Interviewer: A small alanine near the end of a helix lies at the heart of this site, on a cytochrome c domain-containing protein from Aureispira. The binder is a nanobody.

The target sequence is MNQTIRWVLLPAFLCLISCTSETTVADTPQPTAKVTSSIESKEGKKLFLQHCASCHNMNMVDDMTGPALYKVTERWSNKEDLIHFIQNPQELINNNHERAVKIAALWPSEMTAFPQLDSVAIEAILAFVDEKGAKNK

The starting nanobody is QVKLEESGGGLVQAGRSLRLSCAASEHPSRNSAMGWFRQAPGKERESVAVIILPGGTPSYADSVKGRFTISRDNAKKTLYLQMNSLKPEDTAVYYCAAKYLYGAGGYSWGQGTQVTVSS

Computed backbone of the complex, before any changes:
């Protein structure tokens, strides 16, 4: 049985390994934040309209049922807490998170939980908020 | 659950003072907020001054900082709002409010008291 003929396809296996190495090609110094931010901003607009616009003004600079959102990330000590607040605001309030408790006290309307939005989705929303707010400032 | 009743509103000239009072059926001491909100015609209700408990450090709206002072008398179960140097822009219905922060629930509200500031 001639094994040399079956192993002529060995470059195909090496191509699959090379595709795995292409997954690591992310070390190419592209400004991934810039391109990713533009894509996230467009997806972020869709998500904002679906989940946020009923309570937060689309112009990002005027208060509505909820606060104006321009520079919201700067009002939080870290972004992870803001993401968790969007996903489950009551959890942070129940754990006596200082920023979450202040929001709950200052705003008459309660913010709805969005556990279905993962961090990627919320980052996209925040990118749209930043872009839109900067234009309307 | 908390029953609230405001008093002390009225018509006042700009630059003068008013003191609002709020009688409460109970005075929360932990994991709660009490405060004053206001609503001008055609506008949404906004916070004026809020105390978060425990600790009791007040938060004020920027438009009233230095002019308004919130305080509590726990023995009398009374919340106060001292309003100095009143401006026509302060004209609104003022509401006393309280909430427990744990669990899903909103503010309990009084009926409101009208404050009208003439120029």

How do they meet?

Designer: That alanine, target Ala105, touches the binder's Ala33, Val50, Ile52 and Tyr107. The binder's CDR3 loop also reaches target Gln90, Asn94 and Glu110, while its framework covers target Pro108. Numbering is sequential along each chain, with no antibody scheme. All structures and binding effects here are computed, and none is measured in a laboratory.

Interviewer: The first round changes CDR3: leucine 101 to tyrosine, glycine 106 to serine and tyrosine 107 to phenylalanine. What happens?

Designer: Predicted affinity decreases sharply. Originally, Leu101 lies against target Ala104 and Tyr107 hydrogen-bonds to the backbone of target Ala105. The variant cannot be placed reliably, and no single replacement can be blamed. The starting design remains the reference, meaning the best so far, on which each round builds.

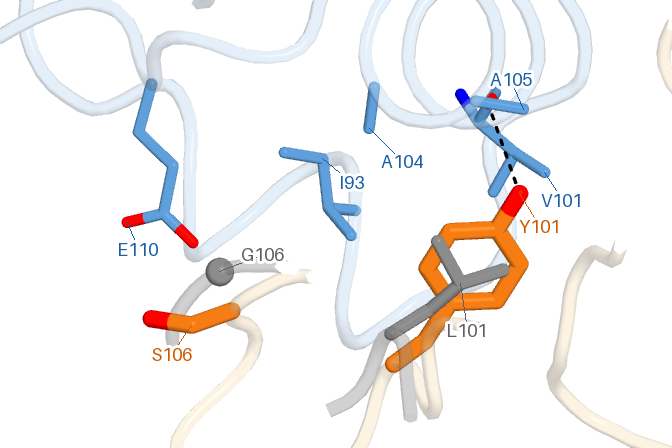
Leucine 101 to tyrosine and glycine 106 to serine, with old side chains gray, new ones orange, and target residues including Ala104, Ala105 and Glu110 blue. These views use one predicted model apiece and draw its polar contacts as dashes; the text counts only contacts that most of the models share.

Interviewer: What about tyrosine 102 to arginine and glycine 103 to lysine, also in CDR3?

Designer: The pair is predicted to improve binding, and both enter the reference. Tyr102 only rests against target Asn94, whereas arginine, a flexible hydrogen-bond donor, also bonds to its backbone. Position 103 goes from grazing target Gln90 and Asn94 to grazing target Glu110, where a positive charge may help. Binder Glu44 also gains a hydrogen bond to target Thr65.

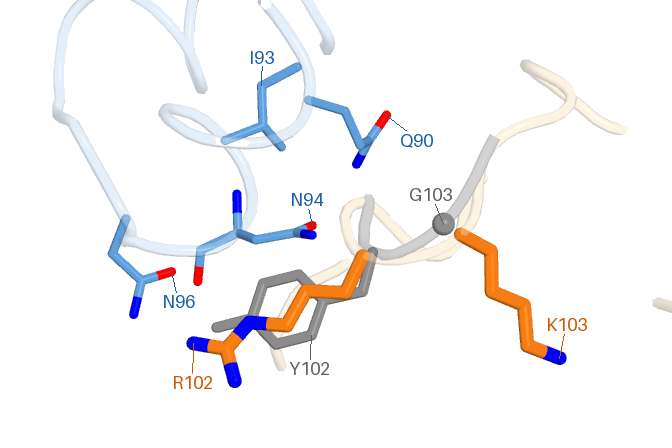
Tyrosine 102 to arginine and glycine 103 to lysine, near target Gln90 and Asn94.

Interviewer: And glycine 106 to asparagine with tyrosine 107 to asparagine?

Designer: This variant underperforms badly in silico. In the reference, the Gly106 backbone bonds to target Glu110 and the Tyr107 ring covers target Ala105. No dependable pose emerges, perhaps because a small polar amide substitutes poorly for a ring on this nonpolar patch.

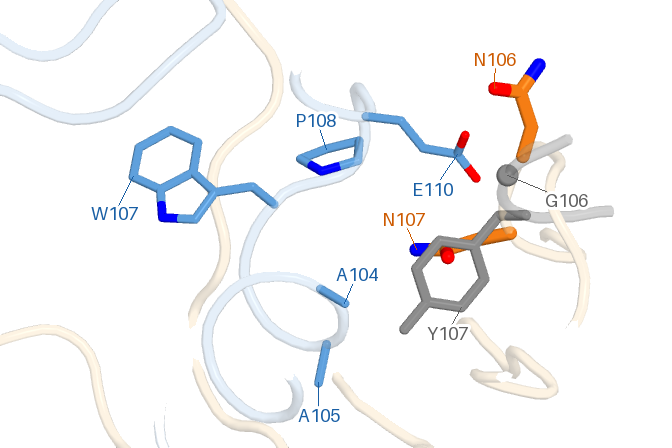
Tyrosine 107 and glycine 106 each changed to asparagine, beside target Ala105, Pro108 and Glu110.

Interviewer: How do arginine 102 to serine, lysine 103 to threonine and glycine 106 to histidine fare?

Designer: They are predicted to impair binding severely. Serine, probably too short, loses the hydrogen bond to target Asn94, and threonine only brushes the surface. Target Glu110 loses both its bond to the binder's backbone at 106 and its salt bridge with binder Lys99.

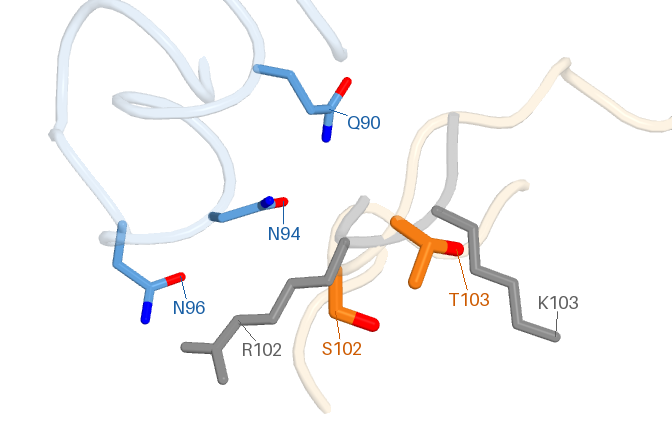
Arginine 102 to serine and lysine 103 to threonine, with target Gln90, Asn94 and Asn96.

Interviewer: What of asparagine 31 to histidine in CDR1, with glycine 56 to aspartate and proline 58 to isoleucine in CDR2?

Designer: Predicted affinity is essentially unchanged, so the reference stays. Histidine turns a faint contact with target Asn96 into a hydrogen bond, while positions 56 and 58 make no lasting contact before or after. The new bond may merely replace one with water.

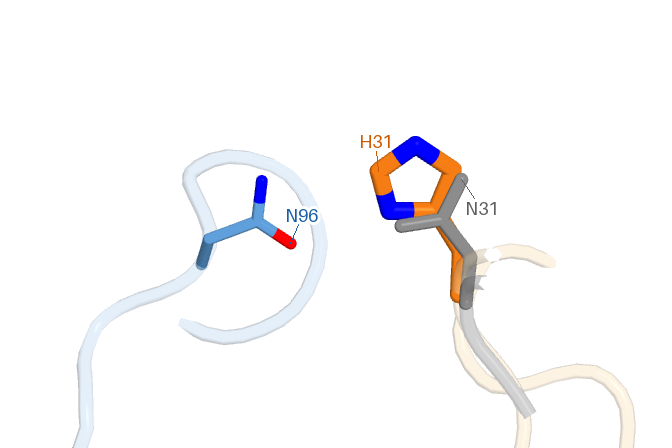
Asparagine 31 to histidine, beside target Asn96.

Interviewer: And isoleucine 52 to phenylalanine in CDR2, with lysine 99 to tryptophan in CDR3?

Designer: There is a large decrease in predicted affinity. Ile52 fits against target Val101 and Ala105, and Lys99 pairs with target Glu110. The variant's placement is uncertain, but tryptophan cannot form that salt bridge, and either ring could crowd the helix.

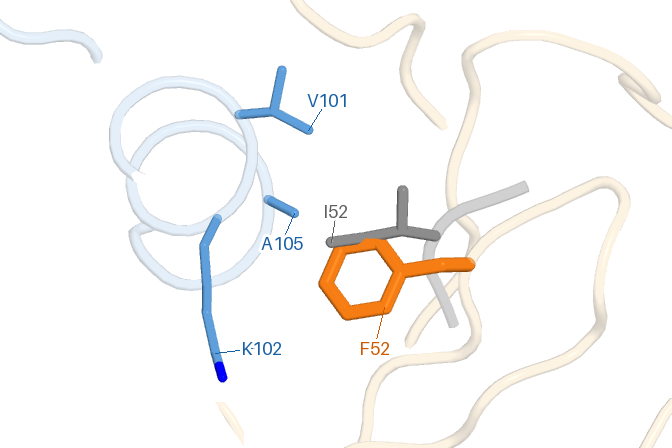
Isoleucine 52 to phenylalanine, overlaid on the earlier pose near target Val101, Lys102 and Ala105.

Interviewer: What comes of proline 58 to isoleucine and serine 59 to tyrosine in CDR2, plus tyrosine 107 to phenylalanine?

Designer: This design outperforms the reference in silico, and all three replacements carry forward. Ser59 scarcely reaches target Lys102 and Leu106, while tyrosine's broad ring lies against both. Phe107 gives up tyrosine's hydrogen bond but covers target Pro108 as well as Ala105. Ile58 has no stable contact. Elsewhere, binder Phe37 picks up target Leu106, and binder Glu44 loses its bond to target Thr65. Better nonpolar packing is a plausible cause, though the credit cannot be divided.

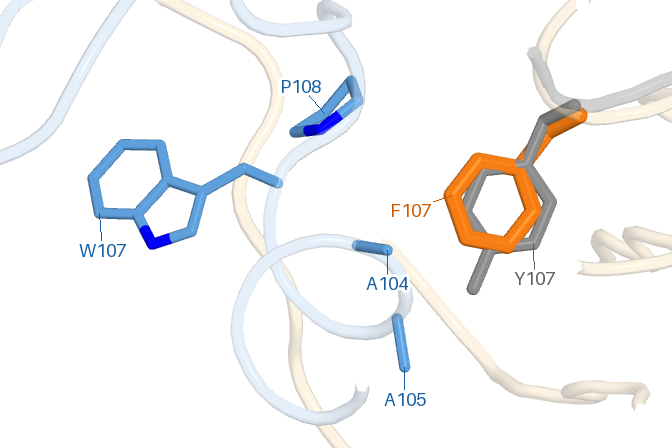
Tyrosine 107 to phenylalanine, with target Ala104, Ala105, Trp107 and Pro108.

Interviewer: How about tyrosine 59 to serine, arginine 102 to serine and glycine 106 to proline?

Designer: Predicted affinity decreases. Ser59 keeps target Leu106 but loses target Lys102, and Ser102 drops the bond to target Asn94. Proline has no backbone NH to donate, and the bond from 106 to target Glu110 disappears. A new backbone bond from binder Ala104 to target Gln90 apparently cannot compensate.

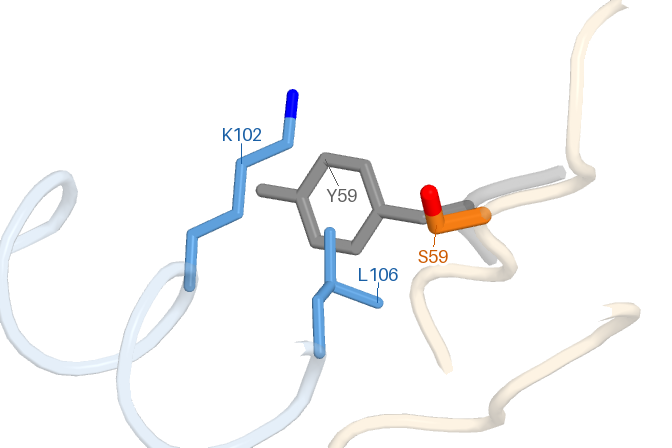
Tyrosine 59 to serine, beside target Lys102 and Leu106.

Interviewer: And valine 50 to isoleucine in CDR2, with arginine 102 to threonine and glycine 105 to tyrosine in CDR3?

Designer: Together they are predicted to impair binding. Ile50 touches target Ala105 and Leu106 as valine does. Thr102 still meets target Asn94 but without the hydrogen bond, and the backbone bonds from binder 105 and 106 to target Glu110 vanish. Those polar losses may explain the result.

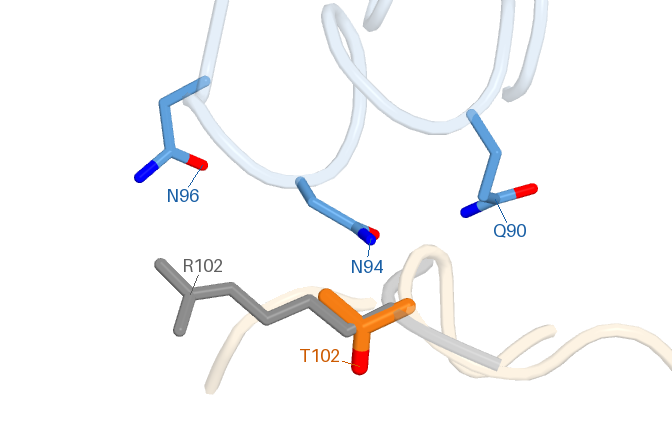
Arginine 102 to threonine, near target Gln90, Asn94 and Asn96.

Interviewer: What does valine 50 to tyrosine do alongside phenylalanine 107 to methionine?

Designer: The variant underperforms by a wide margin in silico. Val50 and Phe107 both press on target Ala105 in the reference. Without a trustworthy pose, I can only infer that tyrosine is too bulky there, or that flexible methionine cannot stand in for a flat ring.

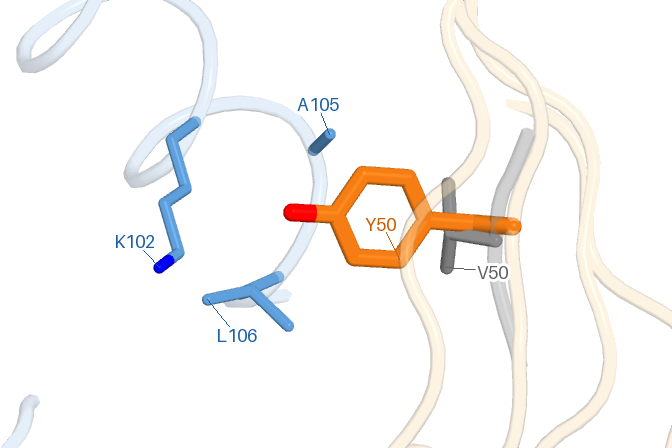
Valine 50 to tyrosine, with target Lys102, Ala105 and Leu106.

Interviewer: And glycine 105 to lysine with glycine 106 to arginine?

Designer: Predicted affinity holds about level, and neither is kept. The glycines' backbone bonds to target Glu110 give way to glancing contacts, while binder Ala104 settles against target Gln90. Positive charge near the glutamate may offset the lost bonds.

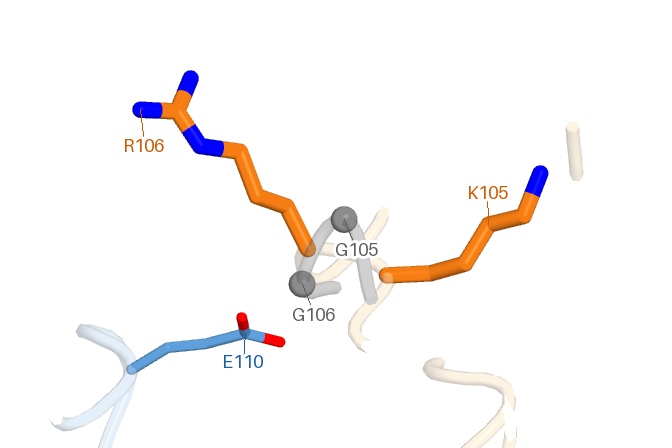
Glycine 105 to lysine and glycine 106 to arginine, beside target Glu110.

Interviewer: What follows from isoleucine 52 to glycine, glycine 105 to isoleucine and phenylalanine 107 to arginine?

Designer: Predicted affinity decreases steeply. Gly52 has no side chain to reach target Val101, and Ile105 loses the bond to target Glu110. Arg107 bonds to the backbone of target Ala104 and Trp107, but binder positions 33, 50 and 107 all stop packing against target Ala105. The new bonds seem a poor trade for that nonpolar cover.

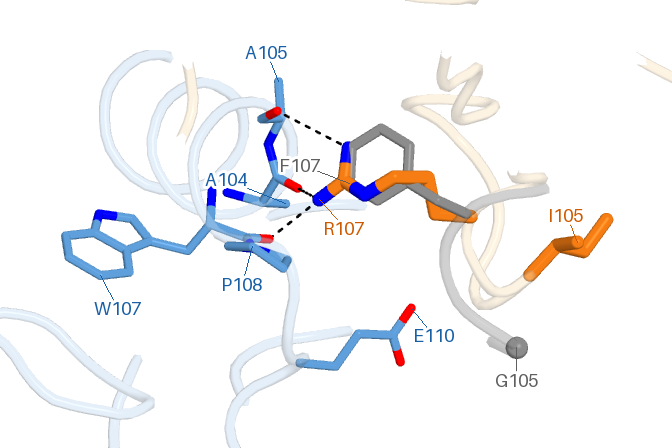
Phenylalanine 107 to arginine and glycine 105 to isoleucine, near target Ala104, Ala105, Trp107 and Glu110.

Interviewer: How about alanine 33 to methionine in CDR1, with glycine 105 to phenylalanine and glycine 106 to glutamine?

Designer: That combination underperforms in silico. Met33 keeps alanine's contact with target Ala105, but binder Val50 loses its own, possibly displaced by the longer side chain. The glycines' bonds to target Glu110 go too, with no positive charge in return, and binder Tyr59 slips off target Leu106.

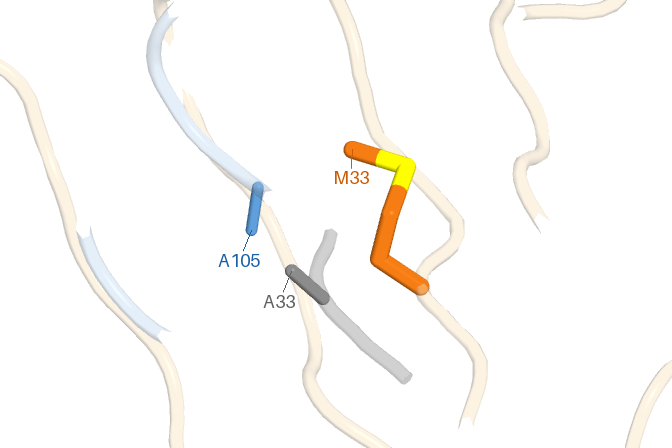
Alanine 33 to methionine, beside target Ala105.

Interviewer: And tyrosine 59 to arginine with phenylalanine 107 to leucine?

Designer: These are predicted to impair binding greatly. They remove the ring lying on target Lys102 and Leu106 and the ring covering target Ala105 and Pro108. Losing those flat surfaces may be the cause, but the modelled complex is too uncertain to show it.

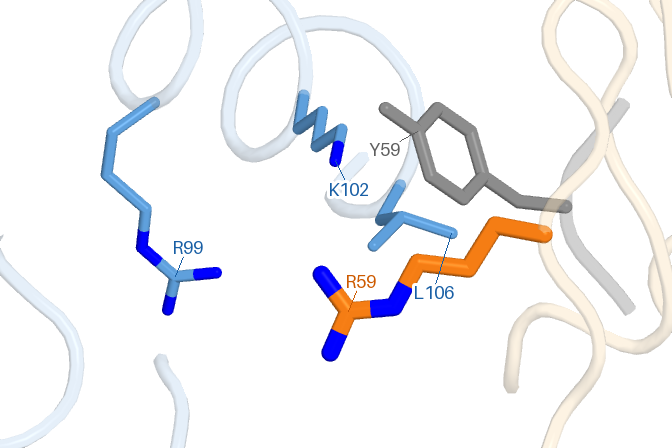
Tyrosine 59 to arginine, with target Arg99, Lys102 and Leu106.

Interviewer: What about isoleucine 52 to tryptophan, leucine 101 to valine and glycine 106 to alanine?

Designer: In silico, the design underperforms heavily. The original residues meet target Val101, Ala104 and Glu110 respectively, and the variant finds no convincing position. Tryptophan may be too large against the helix, or valine too short to fill leucine's place.

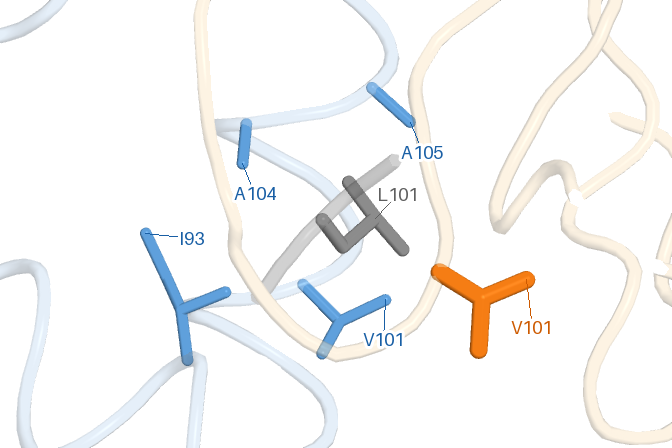
Leucine 101 to valine, overlaid on the earlier pose near target Ile93, Val101 and Ala104.

Interviewer: And tyrosine 59 to glutamine, lysine 99 to isoleucine and leucine 101 to glutamine?

Designer: Predicted affinity decreases drastically. Isoleucine cannot keep lysine's salt bridge with target Glu110, and the glutamines put polar groups where the reference packs against target Leu106 and Ala104. That reading is an inference, since no reliable pose is available.

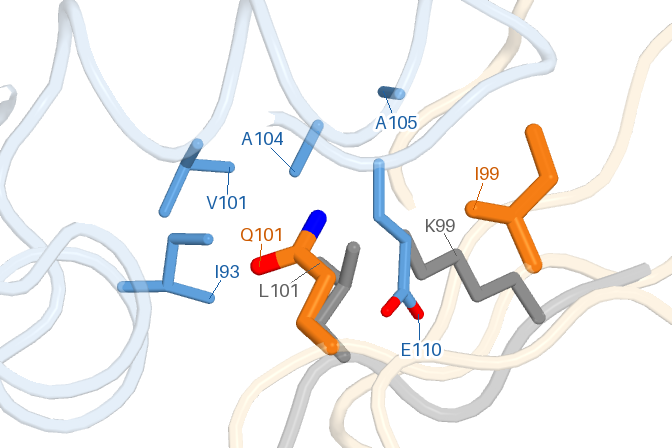
Leucine 101 to glutamine and lysine 99 to isoleucine, overlaid on the earlier pose near target Ile93, Ala104 and Glu110.

Interviewer: Which design comes out best overall?

Designer: The one from round seven, which far outperforms the start in silico, with a moderately confident predicted interface. It carries proline 58 to isoleucine, serine 59 to tyrosine, tyrosine 102 to arginine, glycine 103 to lysine and tyrosine 107 to phenylalanine.

Its sequence is QVKLEESGGGLVQAGRSLRLSCAASEHPSRNSAMGWFRQAPGKERESVAVIILPGGTIYYADSVKGRFTISRDNAKKTLYLQMNSLKPEDTAVYYCAAKYLRKAGGFSWGQGTQVTVSS

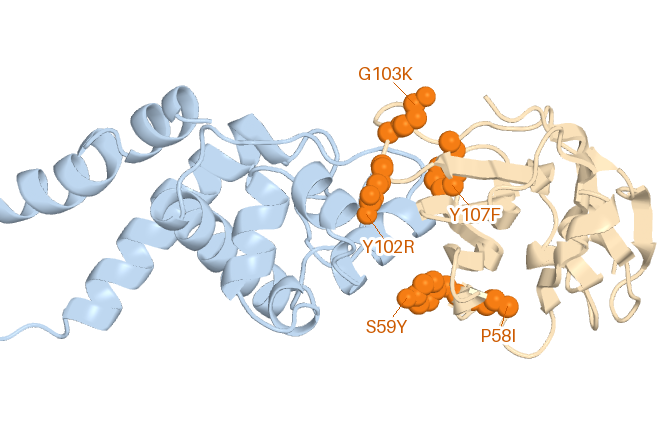
The whole final complex, with the target pale blue, the binder pale orange and side chains that differ from the start as orange spheres.

Interviewer: So what does this target want from a binder?

Designer: The replacements come in groups, so individual preferences are inferred. The predictions favor close nonpolar cover of the target's Val101, Ala104, Ala105, Leu106 and Pro108. On the binder, that means small Ala33, aliphatic Val50, Ile52 and Leu101, and aromatic rings at 59 and 107, supported by framework Phe37 and Trp109.

Around that core, they favor binder Arg102 bonding to the backbone of target Asn94 and binder Lys99 pairing with target Glu110. Glycines at binder 105 and 106 suit that glutamate, although lysine and arginine together are tolerated there. The predictions argue against large rings at binder 50 or 52, short side chains at 102, removing the charge at 99, and giving up the ring at 107, even in exchange for new hydrogen bonds.